Sequence variants of a minibinder against a gamma-butyrobetaine hydroxylase-like domain

The starting design was a 69-residue minibinder directed at a gamma-butyrobetaine hydroxylase-like N-terminal domain-containing protein from Burkholderiales genera incertae sedis. All structures and binding effects described here were computed, not measured.

Target sequence: MPSPTPRTDWPQAIVLHKLSRVLELTYADGNQYLLPFELMRVFSPSAEVRGHGPGQETLQTGKRLVEIDSVMQVGNYAIQPHFSDGHDSGIYSWDYLHFLGQNQESLWADYLNRLQAAGADRDAPMPEATSNAHHCSSH

Starting binder: QKLLAFLLPSLKLNADEIRIILFRRKDKKGDTTFFFVYVIVYEDPGGDRYEVVYYKEDGKIYEYILRKR

The two are predicted to dock like this:
Amino acid sequence: MPSPTPRTDWPQAIVLHKLSRVLELTYADGNQYLLPFELMRVFSPSAEVRGHGPGQETLQTGKRLVEIDSVMQVGNYAIQPHFSDGHDSGIYSWDYLHFLGQNQESLWADYLNRLQAAGADRDAPMPEATSNAHHCSSH
Amino acid sequence: QKLLAFLLPSLKLNADEIRIILFRRKDKKGDTTFFFVYVIVYEDPGGDRYEVVYYKEDGKIYEYILRKR
Repeated sequence: MPSPTPRTDWPQAIVLHKLSRVLELTYADGNQYLLPFELMRVFSPSAEVRGHGPGQETLQTGKRLVEIDSVMQVGNYAIQPHFSDGHDSGIYSWDYLHFLGQNQESLWADYLNRLQAAGADRDAPMPEATSNAHHCSSH
Repeated sequence: QKLLAFLLPSLKLNADEIRIILFRRKDKKGDTTFFFVYVIVYEDPGGDRYEVVYYKEDGKIYEYILRKR
């Protein structure tokens, strides 16, 4: 007896459109979503972006032109995009990809509202993270 | 046909699109598993279209060049 399975089917195909910077999801039922790379990046599910709970999210800026260089498989449940800004810690489950597809307009409006509330510029560069780049990892 | 390791990174960076096709199969327990088949699509300045196919299985990379027209 199968346990409750996710209600969303996995995509049958994922296409990175590198010139237009969108990821295309195609499902068996013919449904198709086009997710801008920027949307995916600013809503990355990684702890670096999401934090450790509600209200701890780190507002992402400067991601308008981000690329996805490649996509890795994670188990049987997710993908791991490698973004051109070096962000590769986001694990996008099949459910999360479908959620982004279904809700992209409202999510983008929420992002713009967060920018306005913070007085932030969508195109401002993120502060550089240089601390662990000092190669103290020789252990 | 085998895609050389140094060629694959260049193709990923210069491709017009990268297609990922999810193929399902069953393991010995009957559980659904996936493997990804990557198709890198590149059209050179002369108009020739290349489709380079690779996939990874059990930690090994298998590659073909699916020729254009």

The binder's first strand lay alongside a target strand, with D16, I18, I20 and L22 forming backbone hydrogen bonds to target K18, L16, I14 and Q12, respectively. On its second strand, F34 rested against target W10 and N76, F36 met target Q73, I79 and W94, and Y38 hydrogen-bonded to the backbone of target V71.

Each variant was made from, and compared with, the best design up to that point, called the incumbent. Residues belong to the binder unless labelled as the target's.

Variant 1. With L13→F, E17→Q and F34→M, the binder was predicted to bind about as well as before. Q17 kept the contact with target V15, while F13 lost a faint one with target K18. The flexible M34 retained the phenylalanine's contacts and added side-chain contact with target Q73 and W94, suggesting that this site did not require a ring. The starting design remained the incumbent.

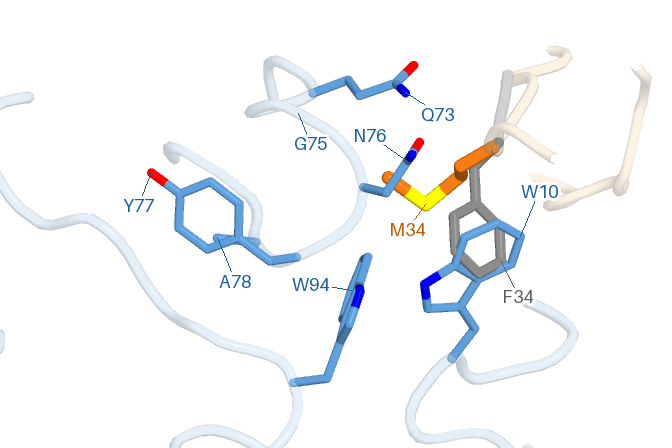
F34→M near target W10, Q73, N76 and W94, with the old side chain in gray, the new one in orange and target residues in blue. Each close-up shows one of several predicted models, with close polar atoms joined by dashes; the description keeps to bonds found in a majority of the models.

Variant 2. With L13→P, R19→Y and R24→M in place, predicted binding was far worse. R19 had lain against target V15 and R24 against target W10, but the variant could not be placed reliably, so its new contacts were unknown. Proline may have disrupted the binder's helix, and methionine lacks the charged group with which arginine can engage a tryptophan ring.

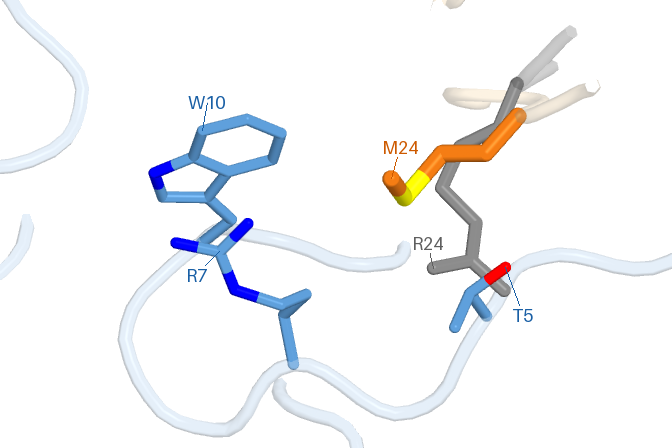
R24→M beside target T5, R7 and W10.

Variant 3. As far as predicted binding went, I18→L, R19→I and R24→M were strongly detrimental, and no dependable complex emerged. I18 had paired with target L16 and contacted target K18. Leucine is equally hydrophobic but branches farther from the backbone, which may have suited this strand less well. The two arginine replacements were alternative explanations.

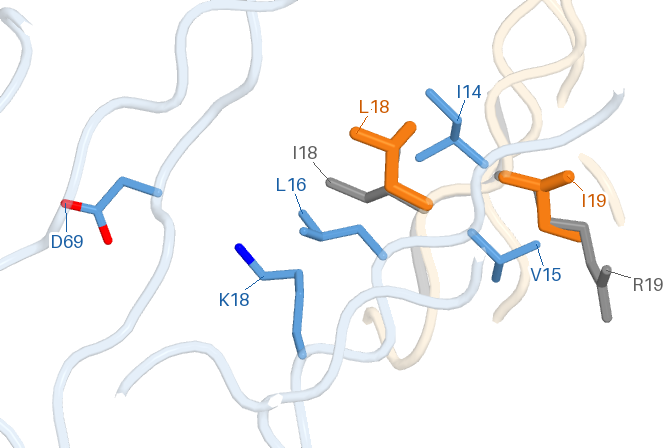
I18→L and R19→I near target I14, V15, L16 and K18.

Variant 4. Incorporating D16→Q, E17→H and I21→Q reduced predicted affinity and left the binding mode uncertain. D16 had bonded to target K18 through its backbone, E17 had touched target V15, and I21 had only grazed target Q12. These contacts did not explain the loss, although glutamine at 21 may have supported the strand less well than a hydrophobic residue.

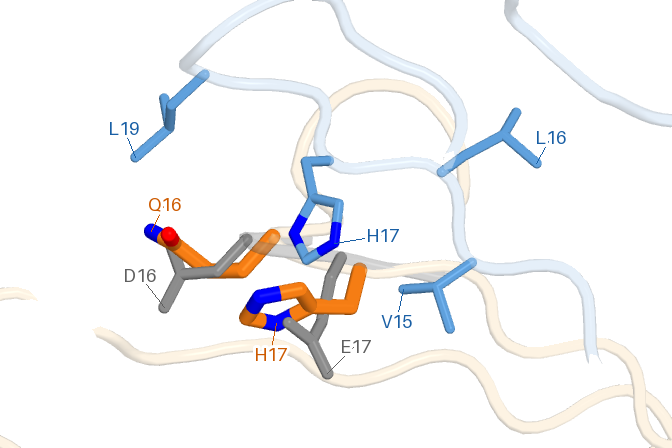
D16→Q and E17→H near target V15, L16, H17 and L19.

Variant 5. The D16→I, E17→I and F36→L variant was computed to bind far less tightly than the incumbent, and its position on the target was unresolved. The first two edits removed acidic groups near target K18 and V15. The third shrank the side chain spanning target Q73, I79 and W94, plausibly leaving that largely hydrophobic patch underfilled.

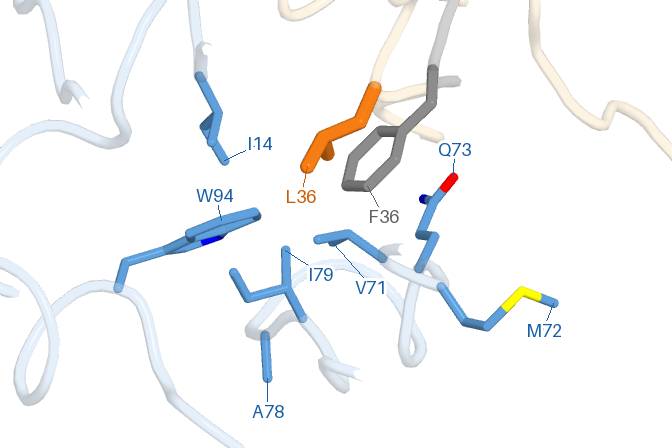
F36→L, overlaid on the earlier design's pose, near target Q73, I79 and W94.

Variant 6. According to the prediction, the R24→M, F35→I and F36→I variant bound far worse than the incumbent, with no credible placement. F35 had scarcely reached target Q73, so the likelier causes were the loss of F36's ring beside target W94 and of R24 beside target W10. Their effects could not be separated.

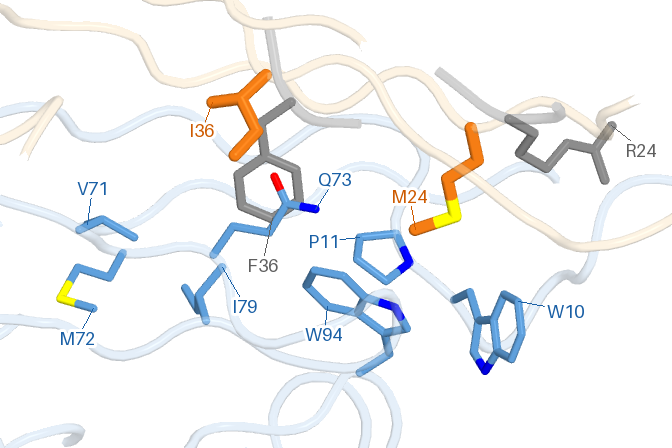
F36→I and R24→M near target W10, Q73, I79 and W94.

Variant 7. As for D16→E, I21→L and R24→L, the binder ended up far weaker in the model, which gave no trustworthy arrangement. The first two edits conserved the chemistry near target K18 and Q12. Leucine at 24 removed both length and charge next to target W10, making it the most plausible cause.

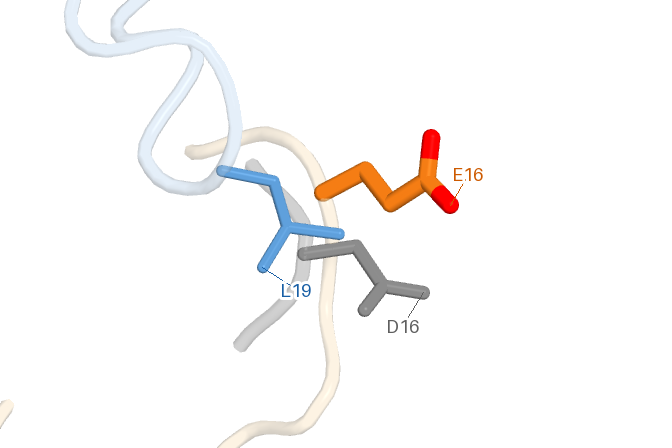
D16→E beside target L19.

Variant 8. Once I18→L, R19→L and F34→Y were in place, expected binding fell sharply and the complex was poorly defined. Tyrosine added a hydroxyl to the ring that had sat against target W10 and N76, possibly crowding the site. However, the variant also shared I18→L and the loss of R19 with variant 3, again implicating the stretch along target V15 and L16.

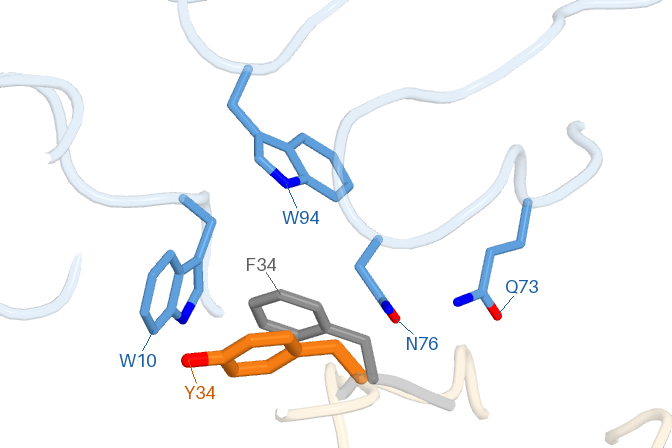
F34→Y, overlaid on the earlier design's pose, among target W10, Q73, N76 and W94.

Variant 9. For predicted binding, T33→I and F34→L were beneficial. L34 kept the backbone hydrogen bonds to target Q73 and N76, still touched target W10, and newly reached target W94. I33 touched target N76 less than threonine had, but L22 gained contacts with target W10, Q12 and A13. The smaller residue at 34 may have let the first strand settle closer. Both edits were carried into the new incumbent.

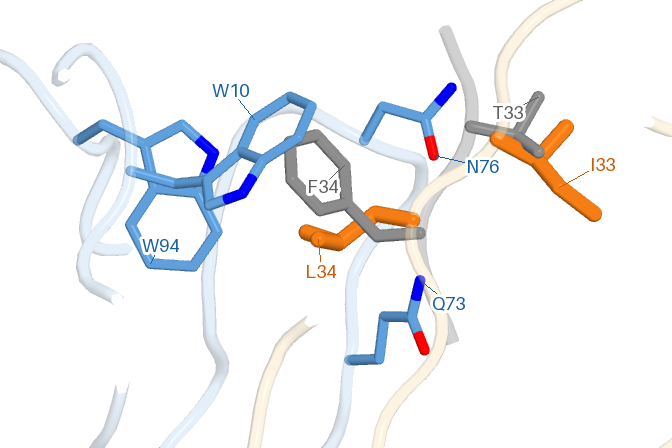
F34→L and T33→I near target W10, Q73, N76 and W94.

Variant 10. Introducing L22→S and F36→L greatly reduced predicted affinity, leaving no reliable model of the complex. L22 had contacted the target from W10 through I14, as well as at W94, a surface that a small polar serine could hardly cover. With F36 also shortened, two hydrophobic contacts around target W94 were probably weakened at once.

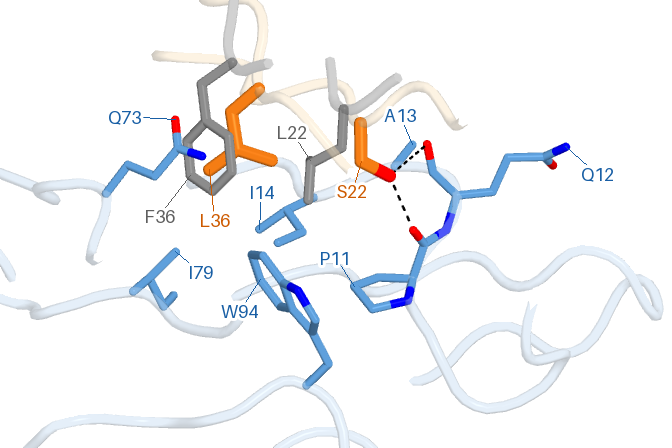
L22→S and F36→L near target P11, I14, I79 and W94.

Variant 11. The K12→A, D16→M and Y38→L variant bound far less tightly than the incumbent in the calculation, and could not be positioned with certainty. K12 and D16 had made backbone hydrogen bonds with target K18, which other side chains could in principle preserve. Leucine, however, could not replace the hydrogen bond from Y38 to the backbone of target V71, making that edit the likeliest liability.

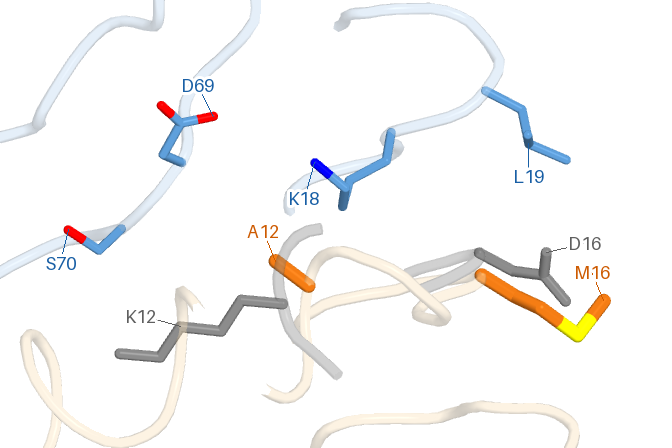
D16→M and K12→A near target K18, L19, D69 and S70.

Variant 12. The prediction for L22→M and L34→F was far worse binding, with no well-defined complex. Both leucines had contacted target W10 and W94. Phenylalanine at 34 had been accommodated in the starting design, so the size of the loss suggested that the long, unbranched methionine fitted poorly, alone or next to the restored ring.

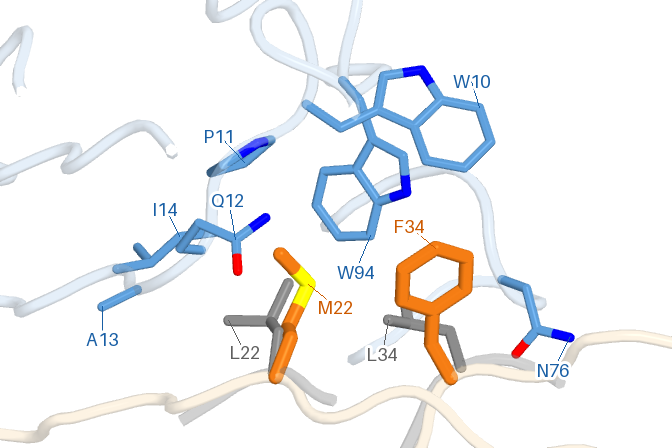
L22→M and L34→F near target W10, I14, N76 and W94.

Variant 13. Given P9→K, I21→F and T32→D, the binder ended up with better predicted binding. F21 rested against target A13, which isoleucine had only brushed. D32 made a backbone hydrogen bond to target N76 in place of a marginal contact, and L13 newly met target D69. Position 9 had no steady contact before or after, though removing proline may have steadied the helix. No single edit could be credited, and all three were carried forward.

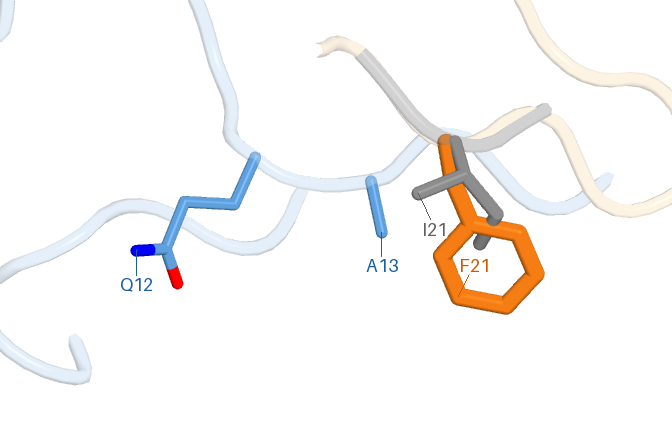
I21→F beside target Q12 and A13.

Variant 14. With D16→E, L34→Q and Y38→D installed, the modelled binder bound worse than the incumbent. E16 preserved the backbone bond to target K18. Q34 also kept its backbone bonds but lost target W10 and W94, consistent with a polar amide being a poor partner for these rings. The short D38 lost the bond to target V71. A new hydrogen bond from R24 to the backbone of target N76 evidently did not compensate.

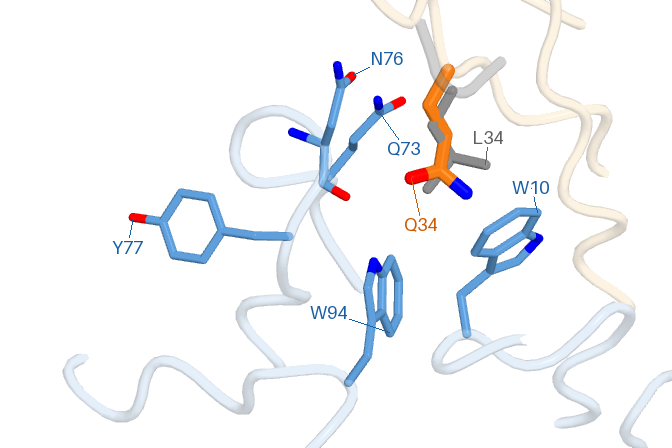
L34→Q among target W10, Q73, N76 and W94.

Variant 15. In terms of computed binding, D16→N, E17→D and R24→H were highly detrimental. The local contacts did not account for this: N16 kept its backbone bond, D17 sat more closely against target V15 and H17, and H24 still touched target W10 while losing contact with the like-charged target R7. Elsewhere, K12 lost its bond to target K18, L13 left target D69, and L22 left target A13, suggesting a broader loosening.

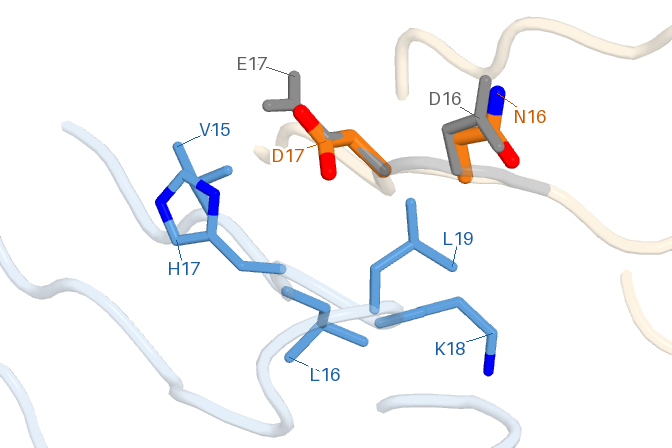
E17→D and D16→N near target V15, H17, K18 and L19.

Variant 16. Incorporating K12→A, D16→I and L22→I raised predicted affinity. A12 lost contact with target S70 but kept its backbone bond to target K18, which A15 now also touched. I16 retained the strand pairing and added a hydrophobic contact with target L19. I22 gave up side-chain contact with target Q12 and A13 but held target W10, P11, I14 and W94. Isoleucine's preference for strands may have helped at both positions. All three edits were kept, which suggested that the losses in variants 5 and 11 owed more to other edits than to D16→I or K12→A.

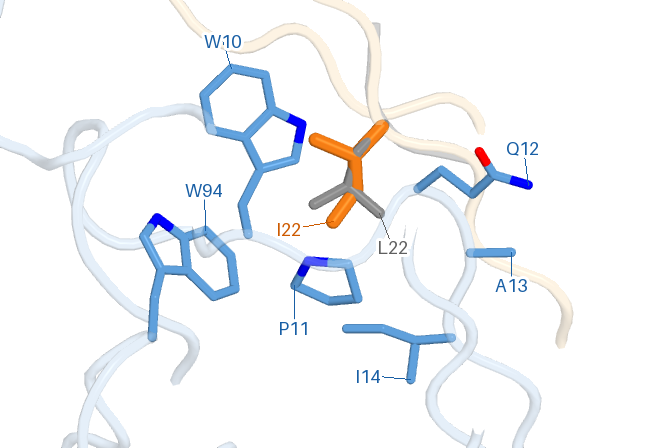
L22→I near target W10, P11, I14 and W94.

Variant 17. According to the model, the I16→T, D32→N and F36→D variant bound far worse than the incumbent, and its placement was unreliable. Threonine offered less hydrophobic surface to target L19, while D32 had by then been only lightly touching target N76. The most probable cause was aspartate at 36, which replaced a ring with a charge beside target I79 and W94.

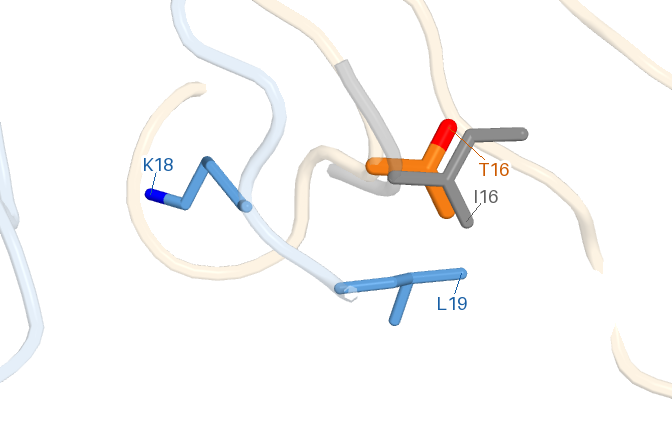
I16→T beside target K18 and L19.

The best design overall was variant 16, which was predicted to bind far better than the starting design, with a confidently modelled interface. It carried P9→K, K12→A, D16→I, I21→F, L22→I, T32→D, T33→I and F34→L.

Final binder: QKLLAFLLKSLALNAIEIRIFIFRRKDKKGDDILFFVYVIVYEDPGGDRYEVVYYKEDGKIYEYILRKR

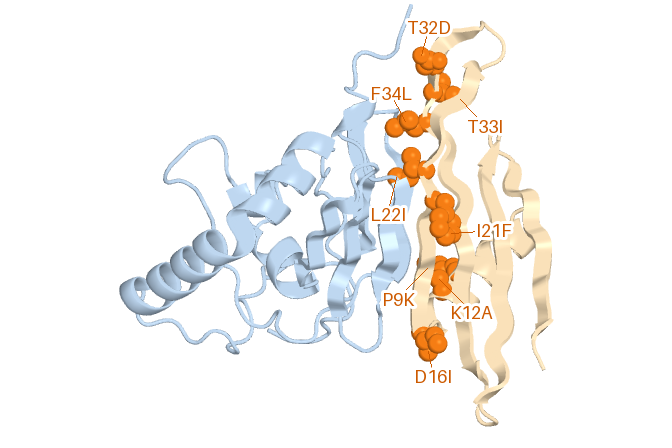
The whole final complex, with the target in pale blue, the binder in pale orange and side chains that differ from the start as orange spheres.

The predictions favored a binder that paired its strand with the target through positions 16, 18, 20 and 22 and covered the hydrophobic surface around target W10, I14, I79 and W94. The best design had isoleucine at all four pairing positions, leucine at 34 between the target's tryptophans, and phenylalanine at 21 against target A13. It retained F36 against target I79 and W94, Y38 bonded to the backbone of target V71, and R19 and R24 along target V15 and W10.

Every variant that replaced I18, R19, R24, F36 or Y38 was predicted to bind worse. The predictions also disfavored serine or methionine at 22, glutamine or tyrosine at 34, and proline at 13 in the helix. Because edits were always made in groups, these preferences were inferred from combinations and were best supported where they recurred, at R24 and F36.